Student: The nanobody covers a patch of loops, strands and helices near the N-terminus of a sugar O-acyltransferase from Enterobacterales.

The target sequence is: MKKNLLILGAGGHGRCIAEVAALTGEYSQVDFLDDSWQTEAEQVSNIIGRMEHLAEHKYAFSHIIIGVGNNSVREKLQAEVLAQSMNLATLVHPTAFISPSAQIGRGTVVFAGVVIGPNTRVGDNVIVNCNSTIDHDGFVDDFAHLGVGVQLAGSSQIGRSVFIQAGSCAGFGAVAEPYAVFAPGSVLKSRV

The starting nanobody is: EVQLVESGGGLVQPGGSLRLSCAASGFASSLAGISWVRQAPGKGLEWIGRIFVGGGAAYNPSLKSLVTISRDNSKNTLYLQMNSLRAEDTATYYCARYNIFRLGFDYWGQGTTVTVSS

Predicted starting complex, target first:
């Protein structure tokens, strides 16, 4: 039986997630909650309520995913989902390559062209954006966001809620402290 | 050829009940992804709800207590049951098919008009 997905947030990130879900072939229905929702509109969309309506849909949707790019907002919304005992989806774009020995947490989305190497662990509600690489034996903690084209060599350790922006890279053994933010094109430092 | 045809509209007194039908043809599968939508005169479109493949439905939170969506797969027909109707429920009622790849609605019926008036 195909699953039903409710995405929290209908901005650019949420719409990208909807496309991933459609491409997997696992979901027969994808709808959004977004605070832009209006009872009446010039056009009908698949935005079906506001964030406050989450509990109203507890039994209609088999899976929930947060479609908000901001790490702290995503963490808060995950807490709301879990408080309702709802199931978080894990979504992997069909063009991504995930090593059979890698582990991917709940609520995490992996976009097109991503490569995740052997023995790498990716936590809950992480964003691994298009064309990023997390090579062998890596660790990416919960709520981190790896922007487009981020390239991490082996044995990286990326802390909770870290944001690594587009085109950043790291050699072997990179470390990012929790909540750190790296500007586009950064070179992360390795552990000594 | 995909076709959606609504029926069951008409004049009803306040407090009354009405069941609308949406007959689907040309679909290879069940009624999944078909929504009820309404438009009151001079107003915007208001999404009512959608039925899912596995059964069950999602509803507009503002209308959830007022309506029930059901289906009869043997007749390939979707129903909208409305109770305790009021003047503000006067509208043209449509069924529309959801397309997951477009993340929106790609085909609409012609509509059936409900008028709630004493």
């Amino acid at each position: 039986m195909k699953k039903n997905l409710l995405i929290l947030g209908a901005g650019g990130h949420g719409r990208c997630i909807a496309e991933v879900a459609a491409l997997t072939g696992e979901y027969s229905q994808v709808d959004f909650l977004d605070d832009s929702w209006q009872t009446e509109a010039e056009q009908v969309s698949n935005i079906i309520g506001r964030m406050e309506h989450l509990a109203e849909h507890k039994y209609a949707f088999s899976h929930i995913i947060i479609g908000v790019g901001n790490n702290s907002v995503r963490e808060k919304l995950q807490a709301e989902v879990l408080a309702q005992s709802m199931n978080l989806a894990t979504l992997v774009h069909p063009t991504a390559f995930i090593s059979p020995s890698a582990q991917i947490g709940r609520g995490t989305v992996v976009f097109a062209g991503v490569v995740i190497g052997p023995n790498t662990r990716v936590g809950d509600n992480v964003i691994v954006n298009c064309n990023s690489t997390i090579d062998h034996d890596g660790f990416v903690d919960d709520f981190a966001h790896l922007g487009v084209g981020v390239q991490l060599a082996g044995s990286s350790q990326i802390g909770r809620s870290v944001f690594i922006q587009a085109g950043s890279c790291a050699g072997f053994g990179a470390v990012a402290e929790p909540y750190a933010v790296f500007a586009p094109g950064s070179v992360l430092k390795s552990r000594v | 050829e995909v076709q959606l045809v609504e029926s069951g509209g008409g004049l009803v007194q306040p407090g009354g009940s009405l069941r609308l039908s949406c007959a689907a043809s040309g679909f290879a599968s069940s009624l999944a992804g078909i929504s009820w939508v309404r438009q009151a005169p001079g107003k915007g479109l208001e999404w009512i709800g959608r039925i899912f493949v596995g059964g069950g439905a999602a509803y507009n939170p503002s209308l959830k207590s007022l309506v029930t969506i059901s289906r009869d797969n043997s007749k390939n027909t979707l129903y909208l049951q409305m109770n305790s109707l009021r003047a503000e429920d006067t509208a043209t009622y449509y069924c529309a098919r959801y397309n997951i790849f477009r993340l929106g609605f790609d085909y609409w019926g012609q509509g059936t008009t409900v008028t709630v008036s004493s």

How do they meet?

Tutor: The binder's framework lies against the target's loop around Val44, CDR2 faces Gln29, Asp31 and Phe61, and CDR3 reaches the helix bearing Ala18 and Ala22. Numbering is sequential along each chain and follows no antibody scheme. All structures and outcomes here are computed predictions, plausible but untested by experiment.

Student: What does R50M+F52Y do?

Tutor: Binder Arg50 forms a salt bridge with target Asp31, while Phe52 rests against the target's Asn4, Gln29, Ala60 and Phe61. Predicted binding is far weaker than at the start, with no reliable pose. Methionine cannot pair with the aspartate's charge, a likely cost, though the tyrosine may contribute.

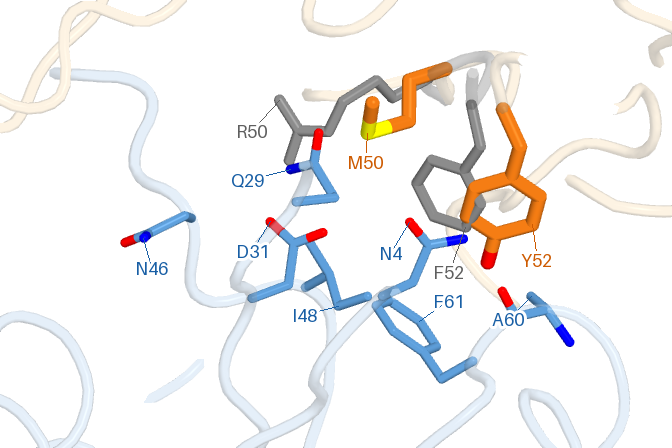
R50M+F52Y is overlaid on the earlier pose near target Asp31 and Phe61, with old side chains gray, new ones orange and target residues blue. Here and below, any dashes link polar atoms that lie close in one sampled model; a bond that most other predictions lack is treated as absent in the text.

Student: And V53Q+G54Y+Y98H?

Tutor: Binder Val53 touches target Ser28, Gly54 grazes target Met1, and Tyr98 hydrogen-bonds to the target's Asn46 and Val30 backbone. This mutant badly underperforms the start in silico, and its placement is uncertain. Histidine may be too short to make tyrosine's bonds.

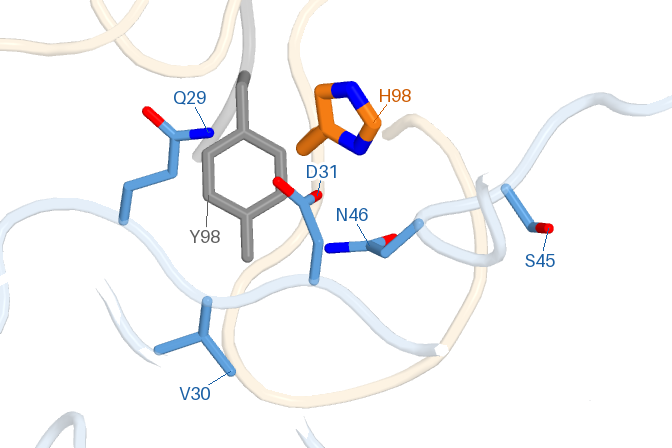
Y98H is shown with target Val30 and Asn46.

Student: How about G33S+F52H+V53I?

Tutor: Binder Gly33 only brushes target Gln29, while Phe52 and Val53 sit against target Phe61 and Ser28, respectively. Predicted binding is stronger, making this the best design so far. Ser33 hydrogen-bonds to target Gln29, His52 bonds to the backbone of target Ala60, and Ile53 keeps the Ser28 contact. The added polar bonds may outweigh a lost contact between binder Asn60 and target Trp37.

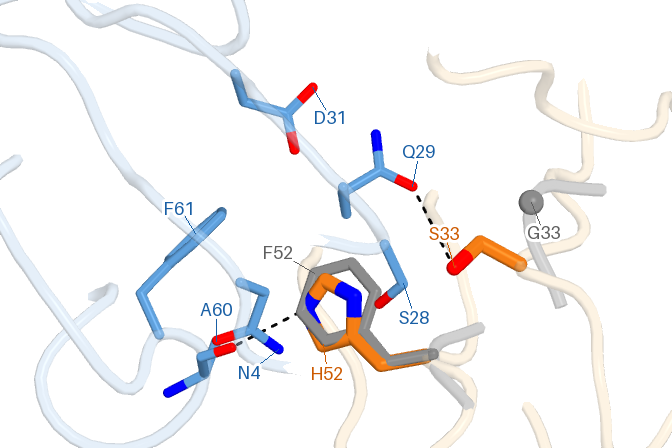
G33S+F52H is shown with target Gln29, Ala60 and Phe61.

Student: From there, what does Y98T+L103Y+F105L give?

Tutor: Binder Tyr98 bonds to target Val30, Leu103 meets target Ala18 and uses its backbone to bond with Asn46, and Phe105 covers target Val44. Modelled binding is much weaker, without a dependable pose. Shrinking two aromatic residues while enlarging the leucine probably spoils the fit of CDR3.

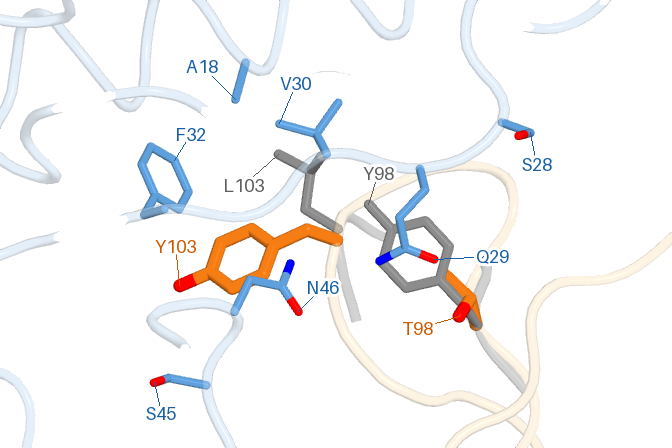
Y98T+L103Y is overlaid on the earlier pose near target Ala18, Val30 and Asn46.

Student: What about R50K+A58N+L103K?

Tutor: Binder Arg50 now hydrogen-bonds to target Gln29 as well as pairing with Asp31. Ala58 and Leu103 make nonpolar contacts with target Phe61 and Ala18. The mutant underperforms severely in silico and has no clear placement. Lysine keeps arginine's charge but lacks its broad hydrogen-bonding group, and the other substitutions put polar groups at greasy contacts. Any of these could be responsible.

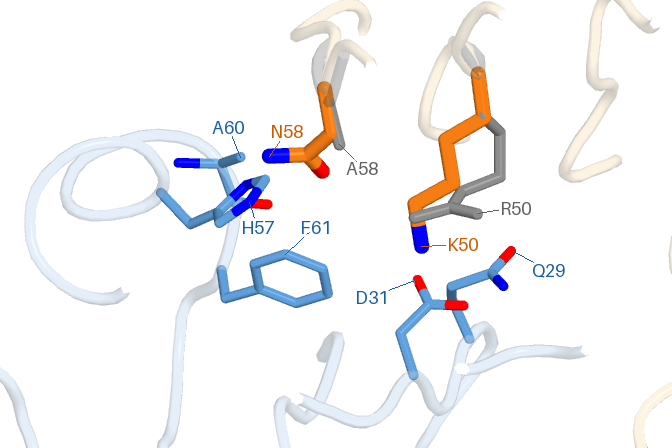
R50K+A58N is overlaid on the earlier pose near target Asp31 and Phe61.

Student: And H52F+I53Y+L103T?

Tutor: The binder's His52 bonds to target Ala60, while Ile53 and Leu103 touch target Ser28 and Ala18. Expected binding is far weaker, and the pose is unresolved. Phenylalanine fits position 52 in the starting design, so suspicion falls more on bulky Tyr53 or short, polar Thr103.

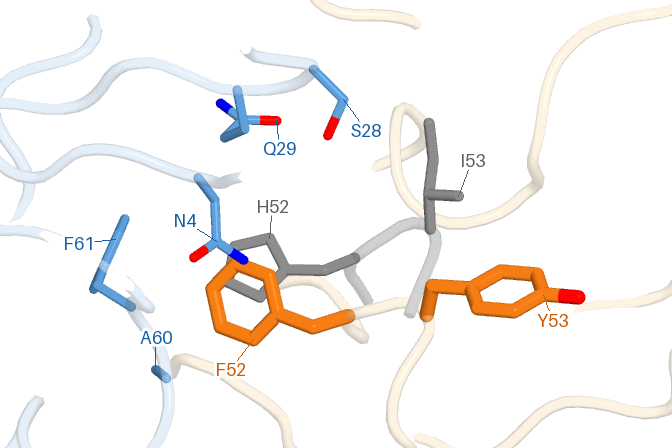
H52F+I53Y is overlaid on the earlier pose near target Ser28 and Ala60.

Student: What happens with R50T+Y98S?

Tutor: Together, binder Arg50 and Tyr98 grip the target from Gln29 to Asp31. Predicted binding becomes much weaker, with no trustworthy pose. The replacements can still hydrogen-bond, but presumably cannot reach that stretch.

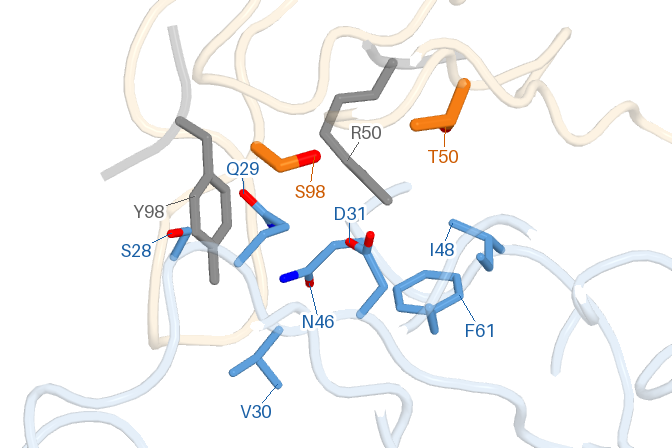
R50T+Y98S is shown with target Gln29, Val30 and Asp31.

Student: How does S33Y+H52D+G104N fare?

Tutor: Binder Ser33 and His52 bond to target Gln29 and Ala60, and Gly104 skims target Asn46. It greatly underperforms in silico, leaving its contacts uncertain. Tyrosine may crowd the serine's site, and aspartate may be repelled by target Asp31.

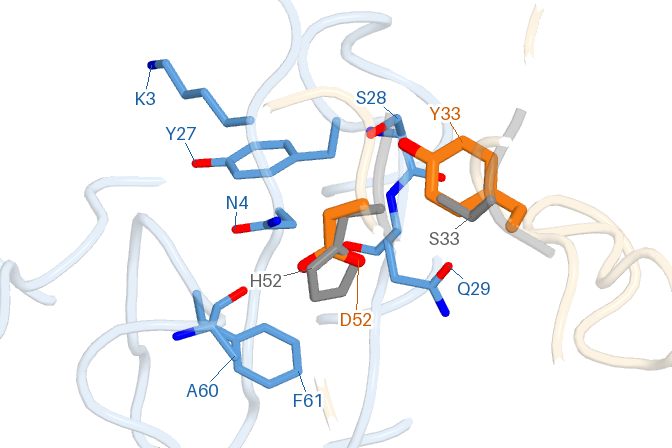
S33Y+H52D is overlaid on the earlier pose near target Gln29 and Ala60.

Student: And Y59F+Y98D+L103F?

Tutor: Binder Tyr59 hardly reaches target His57, whereas Tyr98 and Leu103 engage target Val30 and Ala18. Computed binding is far weaker, with no settled pose. A plausible cause is trading Tyr98's ring and hydroxyl for a short, charged side chain.

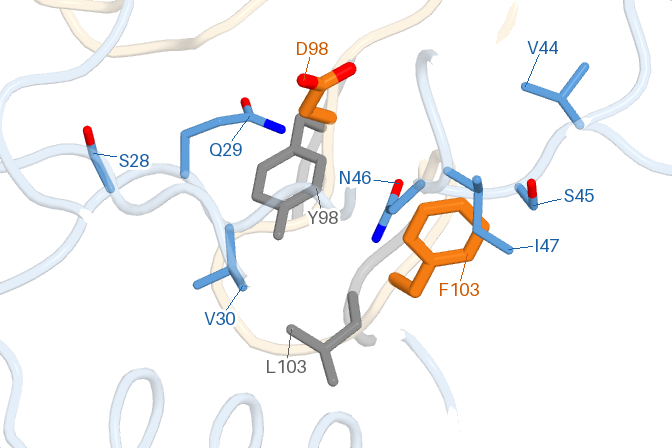
Y98D+L103F is overlaid on the earlier pose near target Val30 and Asn46.

Student: What of Y98S+G104D?

Tutor: Binder Tyr98 lies along target Gln29 while bonding to Val30, and Gly104 sits by target Asn46. This mutant also underperforms heavily in silico, without a credible pose. Every mutant lacking Tyr98 fares this way, which suggests it matters, although it never changes alone.

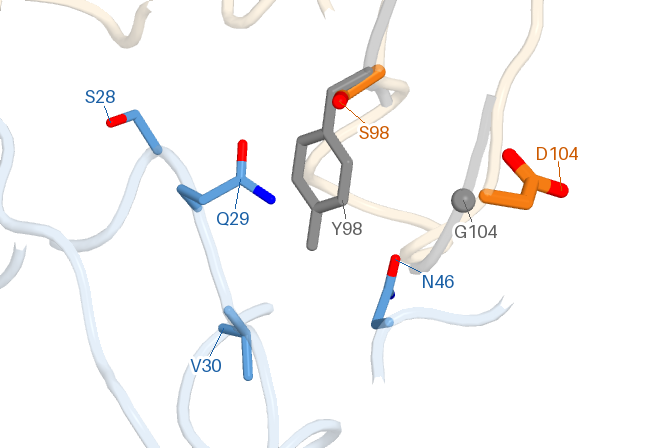
Y98S+G104D is overlaid on the earlier pose near target Gln29, Val30 and Asn46.

Student: What does G104E+F105W do?

Tutor: Binder Gly104 has only that glancing contact, and Phe105 leans on target Val44. Predicted binding is weaker. Trp105 keeps Val44 and adds a hydrogen bond to target Asn46, but Glu104 finds no stable partner, and binder Trp47 loses its own contact with Val44. The new bond apparently cannot repay the disturbed packing or the unpaired charge.

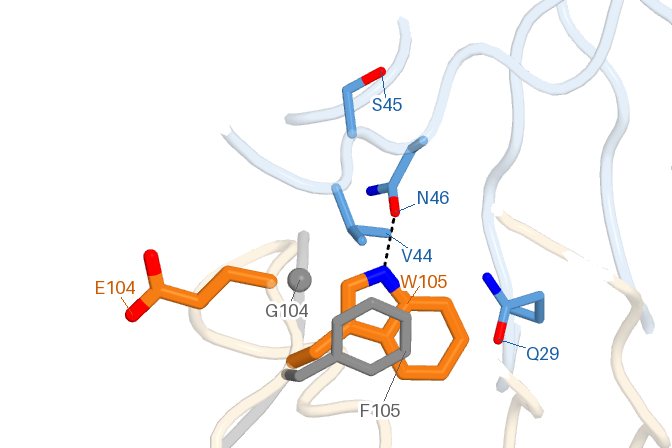
G104E+F105W is shown with target Val44 and Asn46.

Student: And A28T+H52F+I53S?

Tutor: Binder Ala28 has no lasting target contact, His52 bonds to target Ala60, and Ile53 rests on target Ser28. The mutant underperforms in silico. Thr28 stays uninvolved, Phe52 packs without the hydrogen bond, and Ser53 scarcely reaches Ser28. Binder Arg50 and Tyr98 also stop packing against target Gln29, and the bond to target Asn46 shifts from binder Leu103 to Tyr98. A small polar residue at 53 may loosen this region.

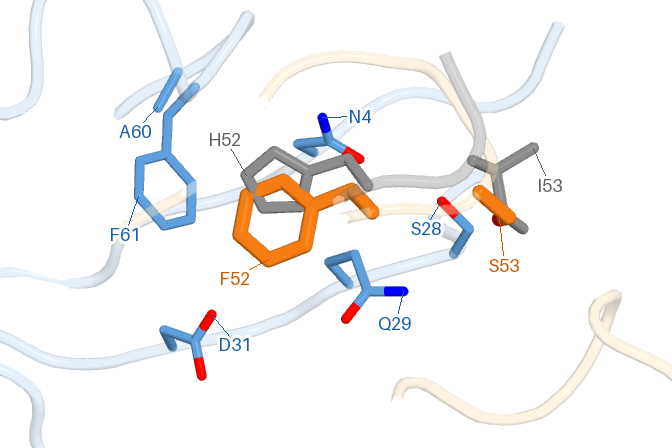
H52F+I53S is shown with target Ser28, Gln29 and Ala60.

Student: How about R50S+I53V+G104L?

Tutor: Binder Arg50 holds target Gln29 and Asp31, Ile53 meets target Ser28, and Gly104 borders target Asn46. Modelled binding is much weaker, with no convincing placement. Valine at 53 is tolerated at the start, so the lost salt bridge or the bulk at 104 is the likelier cause.

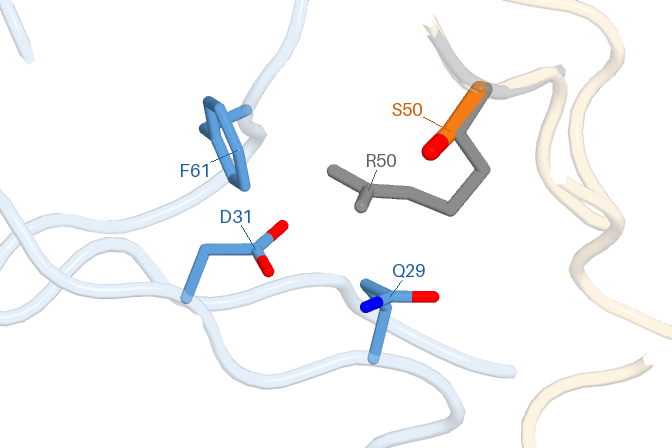
R50S is overlaid on the earlier pose near target Gln29 and Asp31.

Student: What comes of H52S+A58P?

Tutor: Binder His52 contacts the target's Asn4, Gln29 and Phe61 and bonds to Ala60, while binder Ala58 touches Phe61. This mutant outperforms the best design so far in silico and replaces it. Ser52 only grazes target Asn4 and Gln29, but Pro58 spans target Ala60 and Phe61. Proline's wider contact and rigidity may compensate for losing histidine, though the two effects cannot be separated.

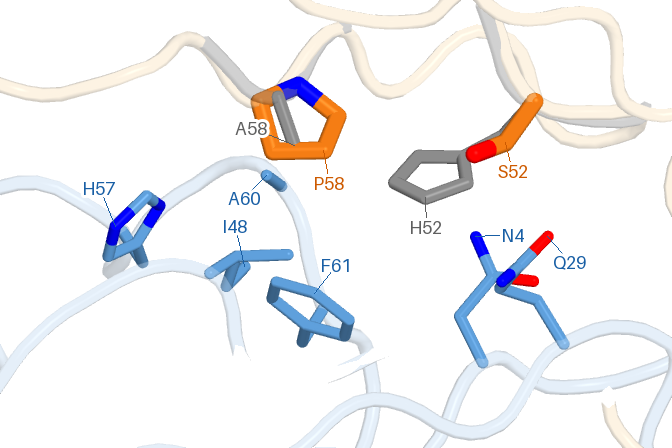
H52S+A58P is shown with target Asn4, Gln29, Ala60 and Phe61.

Student: From that design, what does S52F+I53P+P58A do?

Tutor: Binder Ser52 makes little contact, Ile53 lies on target Ser28, and Pro58 covers target Ala60 and Phe61. Predicted binding is stronger, so all three substitutions carry forward. Phe52 nestles against the target's Asn4, Gln29, Ala60 and Phe61, Pro53 retains Ser28, and Ala58 retains Phe61, although binder Trp108 leaves target Val44. The aromatic ring probably fills the space well, and proline may steady CDR2.

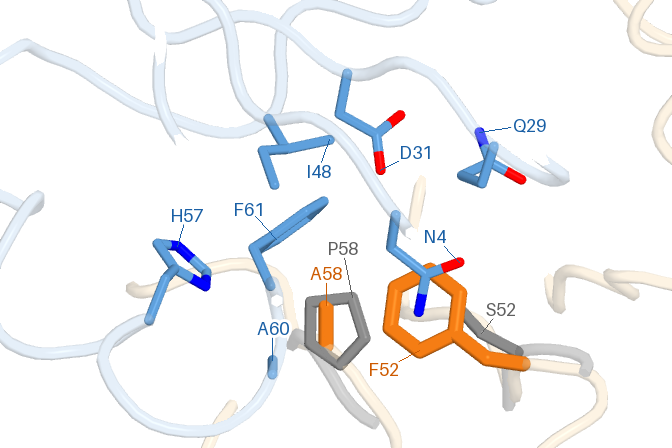
S52F+P58A is shown with target Asn4, Gln29, Ala60 and Phe61.

Student: And A32Y+A58P?

Tutor: Binder Ala32 makes no consistent target contact, and Ala58 touches target Phe61. Predicted binding is essentially unchanged, so neither substitution is kept. Tyr32 finds no steady partner, and Pro58 again adds target Ala60, suggesting that this contact brings little here.

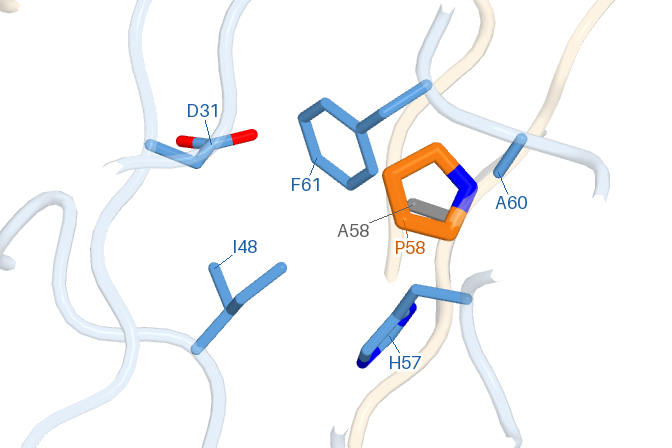
A58P is shown with target Ala60 and Phe61.

Student: Which design is best overall?

Tutor: The one produced by S52F+I53P+P58A. It differs from the start only by G33S+V53P, yet its predicted binding is far stronger, with a confidently modelled interface.

Its sequence is: EVQLVESGGGLVQPGGSLRLSCAASGFASSLASISWVRQAPGKGLEWIGRIFPGGGAAYNPSLKSLVTISRDNSKNTLYLQMNSLRAEDTATYYCARYNIFRLGFDYWGQGTTVTVSS

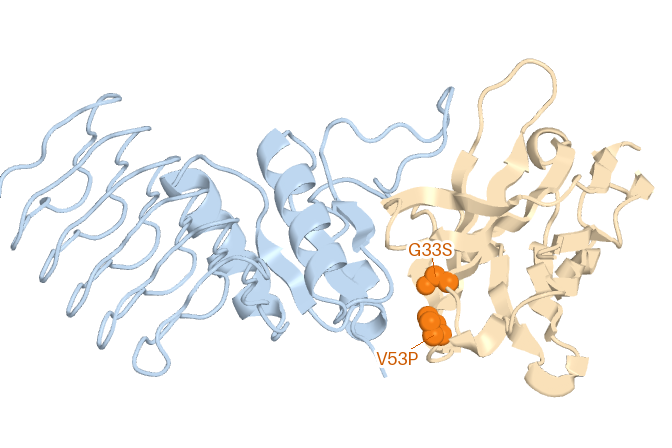
The final complex shows the target in pale blue and the binder in pale orange, with side chains that differ from the start as orange spheres.

Student: What does this target want from a binder?

Tutor: The predictions favor a polar grip on the target's Gln29 to Asp31, using a small hydroxyl at binder position 33, arginine at 50 for the salt bridge, and tyrosine at 98 to reach the backbone. Around it they favor nonpolar packing: Phe52 and alanine or proline at 58 against target Phe61, Pro53 against target Ser28, Leu103 against target Ala18, and Phe105 with framework Val37, Leu45 and Trp47 around target Val44. Binder position 52 is adaptable, since histidine and serine also appear in improved designs.

They disfavor replacing binder Arg50, Tyr98 or Leu103, or adding a side chain at Gly104. Those substitutions always come with others, so each warning remains an inference.